Scientist: The target is a YceI family protein from Burkholderiales, with this sequence: MKRFLLSTALLAGFGLAQAQTLVPAGSEIVFVSKQMGVPVEGRFKTFSLPGFAFNPKQPQAAKVQIGINLASASMGAADVEAELMKPEWLDSKRQPNASFTAQSVKALGGGKFELSGPFTLKGQTKPLTVQLTLTQAGANSTATGQFNLKRTDWKIGDGEWSDTSIVAADVLVKFKFQFSGMAPL

The starting minibinder is: SLKEEVRKQRNKVERLKLFLRVIQKYKEVKKARLAEVEALMKTGINYGELAAERAELKGQITDIKGYIEALKVYIKEQEAELARLKAAAGE

In silico complex, binder last:
Amino acid sequence: MKRFLLSTALLAGFGLAQAQTLVPAGSEIVFVSKQMGVPVEGRFKTFSLPGFAFNPKQPQAAKVQIGINLASASMGAADVEAELMKPEWLDSKRQPNASFTAQSVKALGGGKFELSGPFTLKGQTKPLTVQLTLTQAGANSTATGQFNLKRTDWKIGDGEWSDTSIVAADVLVKFKFQFSGMAPL
Amino acid sequence: SLKEEVRKQRNKVERLKLFLRVIQKYKEVKKARLAEVEALMKTGINYGELAAERAELKGQITDIKGYIEALKVYIKEQEAELARLKAAAGE
């Protein structure tokens, strides 16, 4: 009885984490690429946060995994999107997903958090550190942030596309994820 | 070789033309949003936010038009270089 109650309490402790539900309509991933100096925006329409668990009062215990379907890249033109899928760009047939997994999450104060962990893109995995700002209104929590990605380090736009005077090396990635069911800051 | 230089320059011109089409399409997307914002402003709902977006869209479209013209000039220069290389290679 004492061992069973203790085991039940531990399982109940794991089961007491409030489930957070992604709100897709309030969520987006945008990328900004400068082409001959012109900032051109696109977005990834399909992404998921499987097993997401985040208590702002215990950020070190967070479970943050983000998967991005690269074939969902949208720039408002089908032929441009087809070019992005080619091996010299995203290579989405062989490497269909980008992913991030937080290995460390730290509170920075003021609703700001720093997440660090592996980022996988086009078959390569490298460390990524990103800051997000969490804001809460009513039942909704919104995490926003951005990071810079140097496409040439990832062989995106490889070969004759490697000329950064035409397509800049830097790509700004902006994200917004809205959730319901998150504990208050 | 001159033949390899012709190939490289031809490919550069074709990449620049693809970028021109991307930027022109992006301008069309911004113009479509501008028309939508202006229609929504007639409802009076969220007028201040829509007016701010309208102003931003107009600035963006103006900037994009300038870049399109600059890119067209650059493409013409690169086409002239391609023609020079072709002549040198006996094409």

Colleague: Every binding outcome here, like every structure, comes from a computed prediction rather than a measurement.

Scientist: What does R7->P do in the binder's first helix?

Colleague: It is predicted to be tolerated. Proline usually strains a helix, but neither this variant nor the start has a reliable placement on the target, so a cost could go unseen. The start remains the running best.

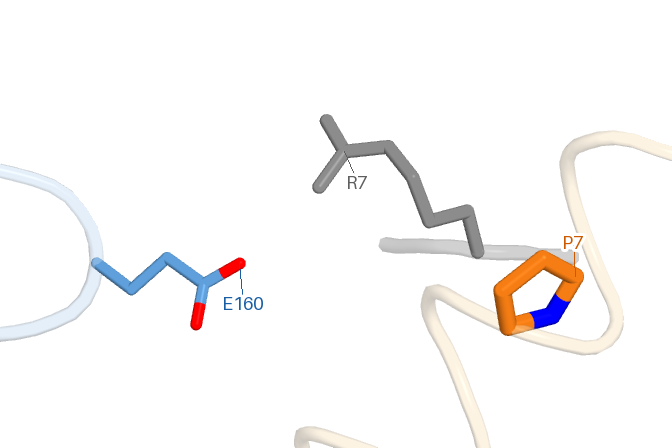
R7->P with target E160, showing the old side chain in gray, the new one in orange and the target in blue. These views use one predicted model apiece and draw its polar contacts as dashes; only those that persist from model to model count as bonds in the text.

Scientist: And Y26->N, further along that helix?

Colleague: That is also predicted to be tolerated, and it is not kept. An aromatic ring gives way to a small polar amide, but how the binder docks stays uncertain.

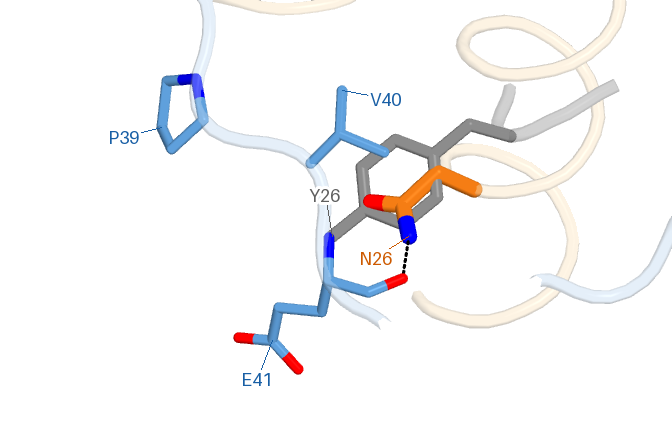
Y26->N with target P39, V40 and E41.

Scientist: What about V22->R/I23->V?

Colleague: The pair is predicted to be damaging and is dropped. Adding a charge and shortening its neighbour might spoil a hydrophobic patch on the binder, though there are no dependable contacts to support that or to single out either mutation.

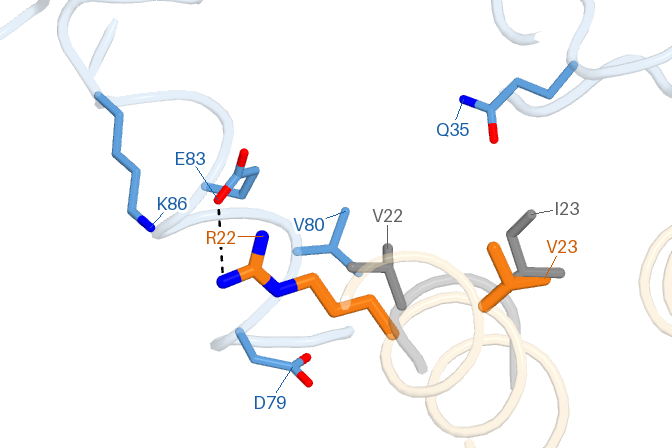
V22->R/I23->V, with the old binder laid onto the new pose, and target Q35, D79, V80, E83 and K86.

Scientist: How does R15->L/Y67->D fare?

Colleague: It is predicted to be neutral, so the start stays. The first helix loses a positive charge and the second swaps a ring for an acid, still with no clear binding mode.

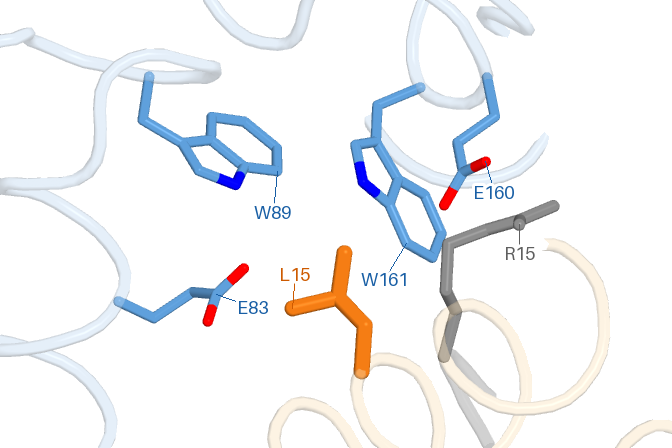
R15->L with target E83, W89, E160 and W161.

Scientist: And N11->H?

Colleague: Replacing this amide with an imidazole ring is predicted to be tolerated. The binder's placement remains too uncertain to interpret, and the mutation is left behind.

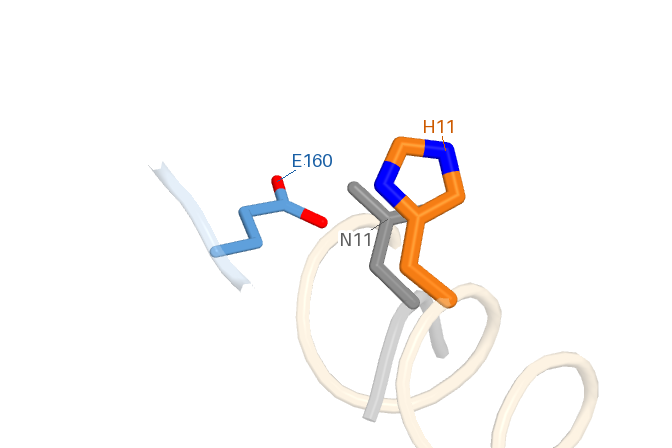
N11->H with target E160.

Scientist: What about the combination N11->H/I23->L?

Colleague: Again the prediction is neutral, and neither is kept. Leucine moves a branch point while staying hydrophobic, and there is still no trustworthy interface to examine.

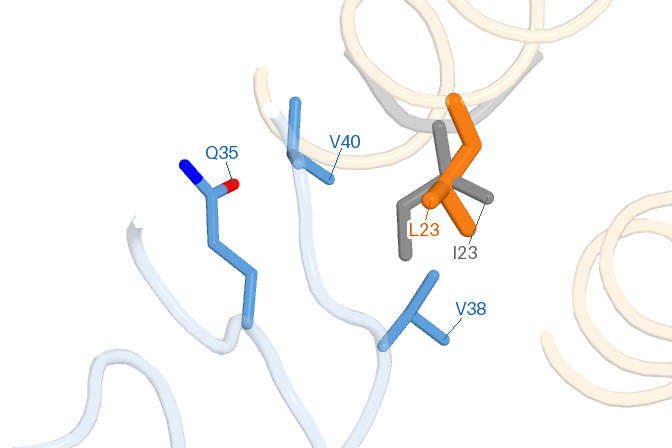
I23->L with target Q35, V38 and V40.

Scientist: What happens with K25->A/Y67->D?

Colleague: This variant is predicted to be strongly advantageous and becomes the running best. The binder now has a defined placement, with its A25 grazing target M75, A77 and V80 and its D67 resting against target V38. Plausibly, a long, charged lysine fits poorly beside that hydrophobic patch, and alanine lets the helix settle. Neither mutation can take the credit alone, however: Y67->D previously came with R15->L, which could have masked a benefit.

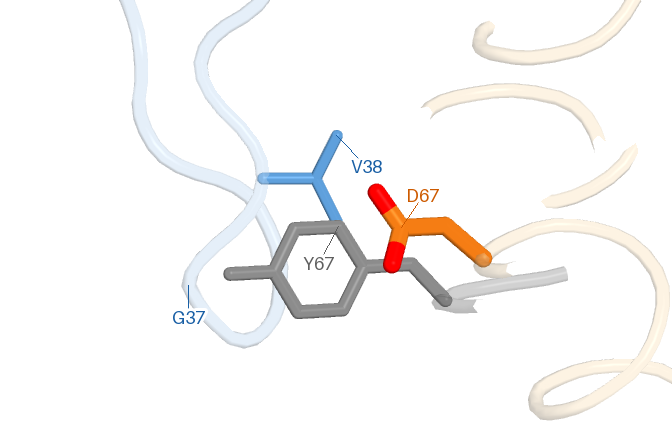
Y67->D with target G37 and V38.

Scientist: On that background, what does Y26->L/L71->F do?

Colleague: It is predicted to be tolerated, leaving the running best unchanged. Binder L26 lies against target V40 and E41 as the tyrosine does, and F71 presses on target M36, which L71 only brushes. Binder K30 gains a salt bridge to target E41, but binder L16 and F19 lose their packing on M36. The gains and losses may cancel.

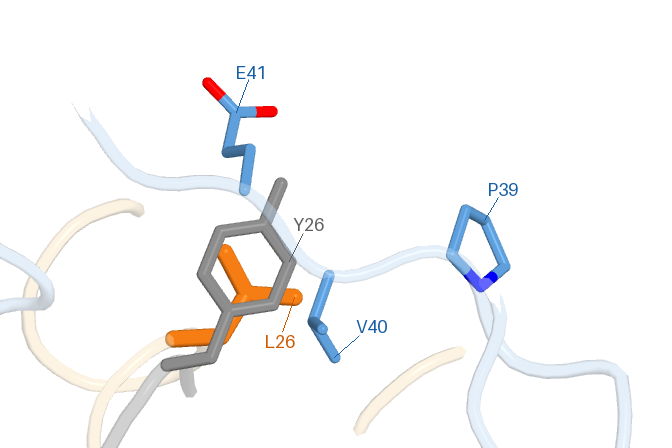
Y26->L with target P39, V40 and E41.

Scientist: And Y26->I?

Colleague: That is predicted to be severely damaging, so tyrosine stays. Isoleucine keeps the contact with target V40 but loses the one with E41. Because it branches close to the backbone, it may cover this target strand less well than tyrosine or leucine can.

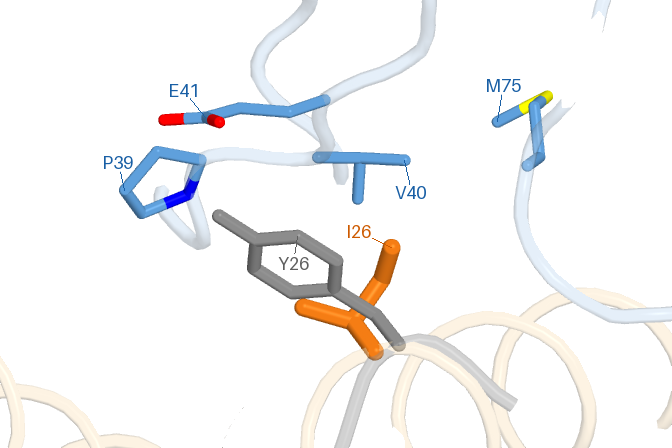
Y26->I with target P39, V40, E41 and M75.

Scientist: What about V22->L?

Colleague: The mutation is predicted to be damaging and is set aside. Valine meets target V80, while leucine also reaches Q35, V40 and M75. Binder L18 picks up target V80 too, but binder F19 loses target V38. The extra bulk may shift the helix, so touching more of the target need not mean fitting it better.

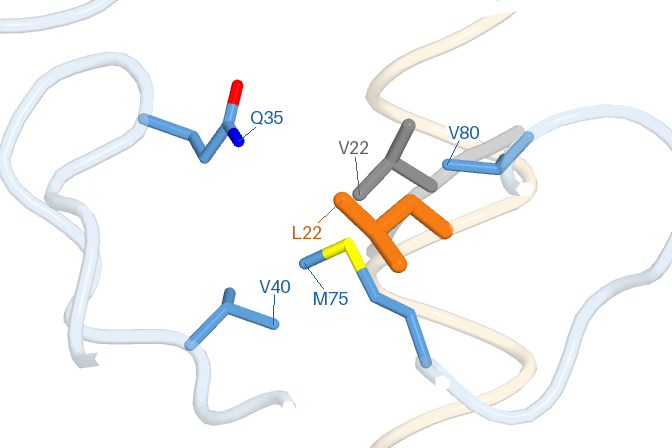
V22->L with target Q35, V40, M75 and V80.

Scientist: How does R7->A/L16->Y compare?

Colleague: It is predicted to be damaging, and neither mutation carries forward. Binder R7 forms a salt bridge with target E160, whereas alanine makes no lasting contact. Binder Y16 sits against target M36 and I166, just as leucine does. The lost charge pair is a plausible cause, but the bulkier tyrosine could contribute.

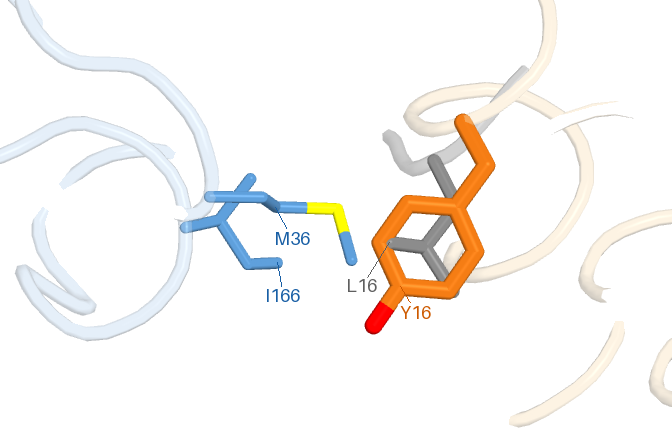
L16->Y with target M36 and I166.

Scientist: And V29->L?

Colleague: Leucine here is predicted to be damaging, so valine remains. Valine skims target M75 and G76, leucine skims only G76, and binder F19 again loses target V38. The longer side chain may disturb the fit elsewhere, though such faint contacts explain little.

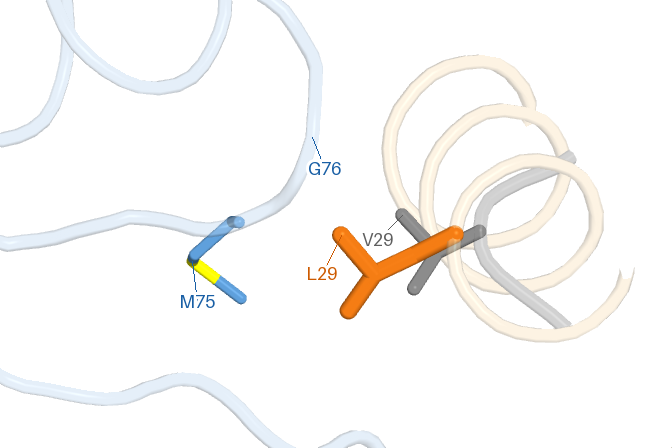
V29->L with target M75 and G76.

Scientist: What does L18->I do?

Colleague: It is predicted to be advantageous and joins the running best. Both side chains lie against target E83 and W161, so the contacts do not explain the gain. Isoleucine's shape may simply suit that surface better.

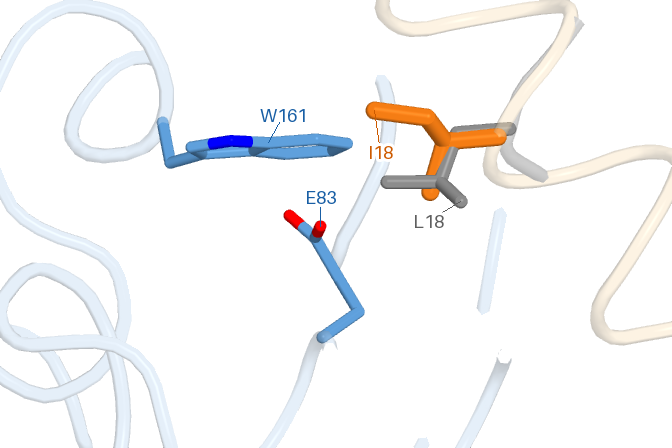
L18->I with target E83 and W161.

Scientist: What about R15->M/Y26->L?

Colleague: Together they are predicted to be severely damaging, and both are dropped. Binder R15 lies along target E160, W161 and I166 and forms a salt bridge with E160. Methionine keeps only W161 and I166. Binder L26 holds target V40 but this time loses E41. Elsewhere, binder F19 gains target W161 and V167, and binder K30 pairs with E41, while binder L16 and R21 lose their packing on target I166 and D79, respectively. Since Y26->L is tolerated alongside L71->F, losing the arginine's charge is a likely cause, but no variant isolates it.

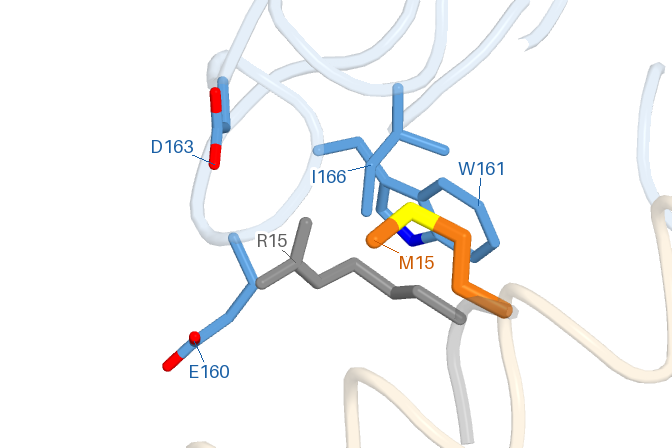
R15->M with target E160, W161, D163 and I166.

Scientist: And F19->V?

Colleague: This one is predicted to be strongly advantageous, giving a new running best. Phenylalanine touches target Q35, M36, V38 and I166, whereas valine touches Q35, M36 and W161. Binder V22 and I23 now reach target Q35, and binder L71 settles onto target M36. Removing the large ring probably lets both helices sit more snugly.

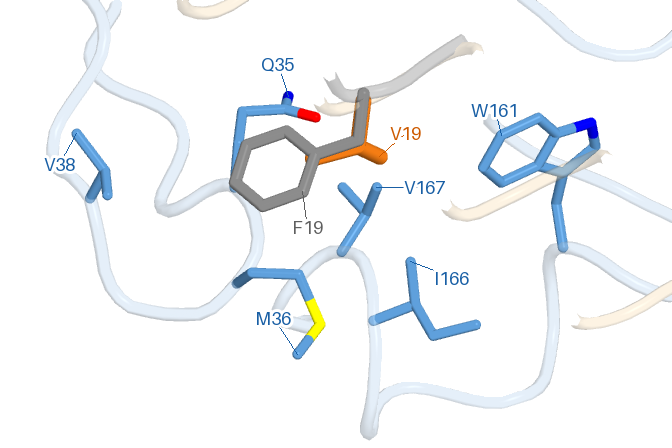
F19->V with target Q35, M36, V38, W161, I166 and V167.

Scientist: Which design is best overall?

Colleague: The one carrying L18->I/F19->V/K25->A/Y67->D. It has a confidently modelled interface and is predicted to be far better than the start. Its sequence is: SLKEEVRKQRNKVERLKIVLRVIQAYKEVKKARLAEVEALMKTGINYGELAAERAELKGQITDIKGDIEALKVYIKEQEAELARLKAAAGE

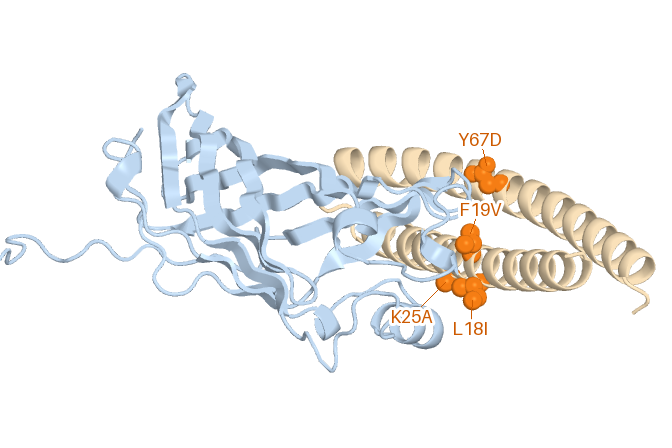
The whole final complex, with the target in pale blue, the binder in pale orange and the side chains that differ from the start as orange spheres.

Scientist: So what does this target want from a binder?

Colleague: The predictions favor a first helix with a closely fitted hydrophobic middle and positive charges facing the target's acids. Binder R7 and R15 form salt bridges with target E160, binder N11 hydrogen-bonds to it, and binder R21 pairs with target D79.

The hydrophobic face favors modest aliphatic side chains. Binder L16 covers target M36 and I166, I18 meets target E83 and W161, and V19 fits against target Q35, M36 and W161. Binder V22 and I23 together cover target Q35, V38, V40 and V80, while Y26 spans target V40 and E41. From the second helix, L71 and Y74 add packing on target M36 and D67 rests on target V38. That aspartate is favored in combination with a small alanine at binder position 25.

On the binder, the predictions argue against phenylalanine at 19, leucine at 22 or 29, and isoleucine at 26. They also caution against removing R7 or R15, although that evidence comes from paired mutations. At several positions, a smaller side chain that lets its neighbours reach the target is expected to serve better than a larger one.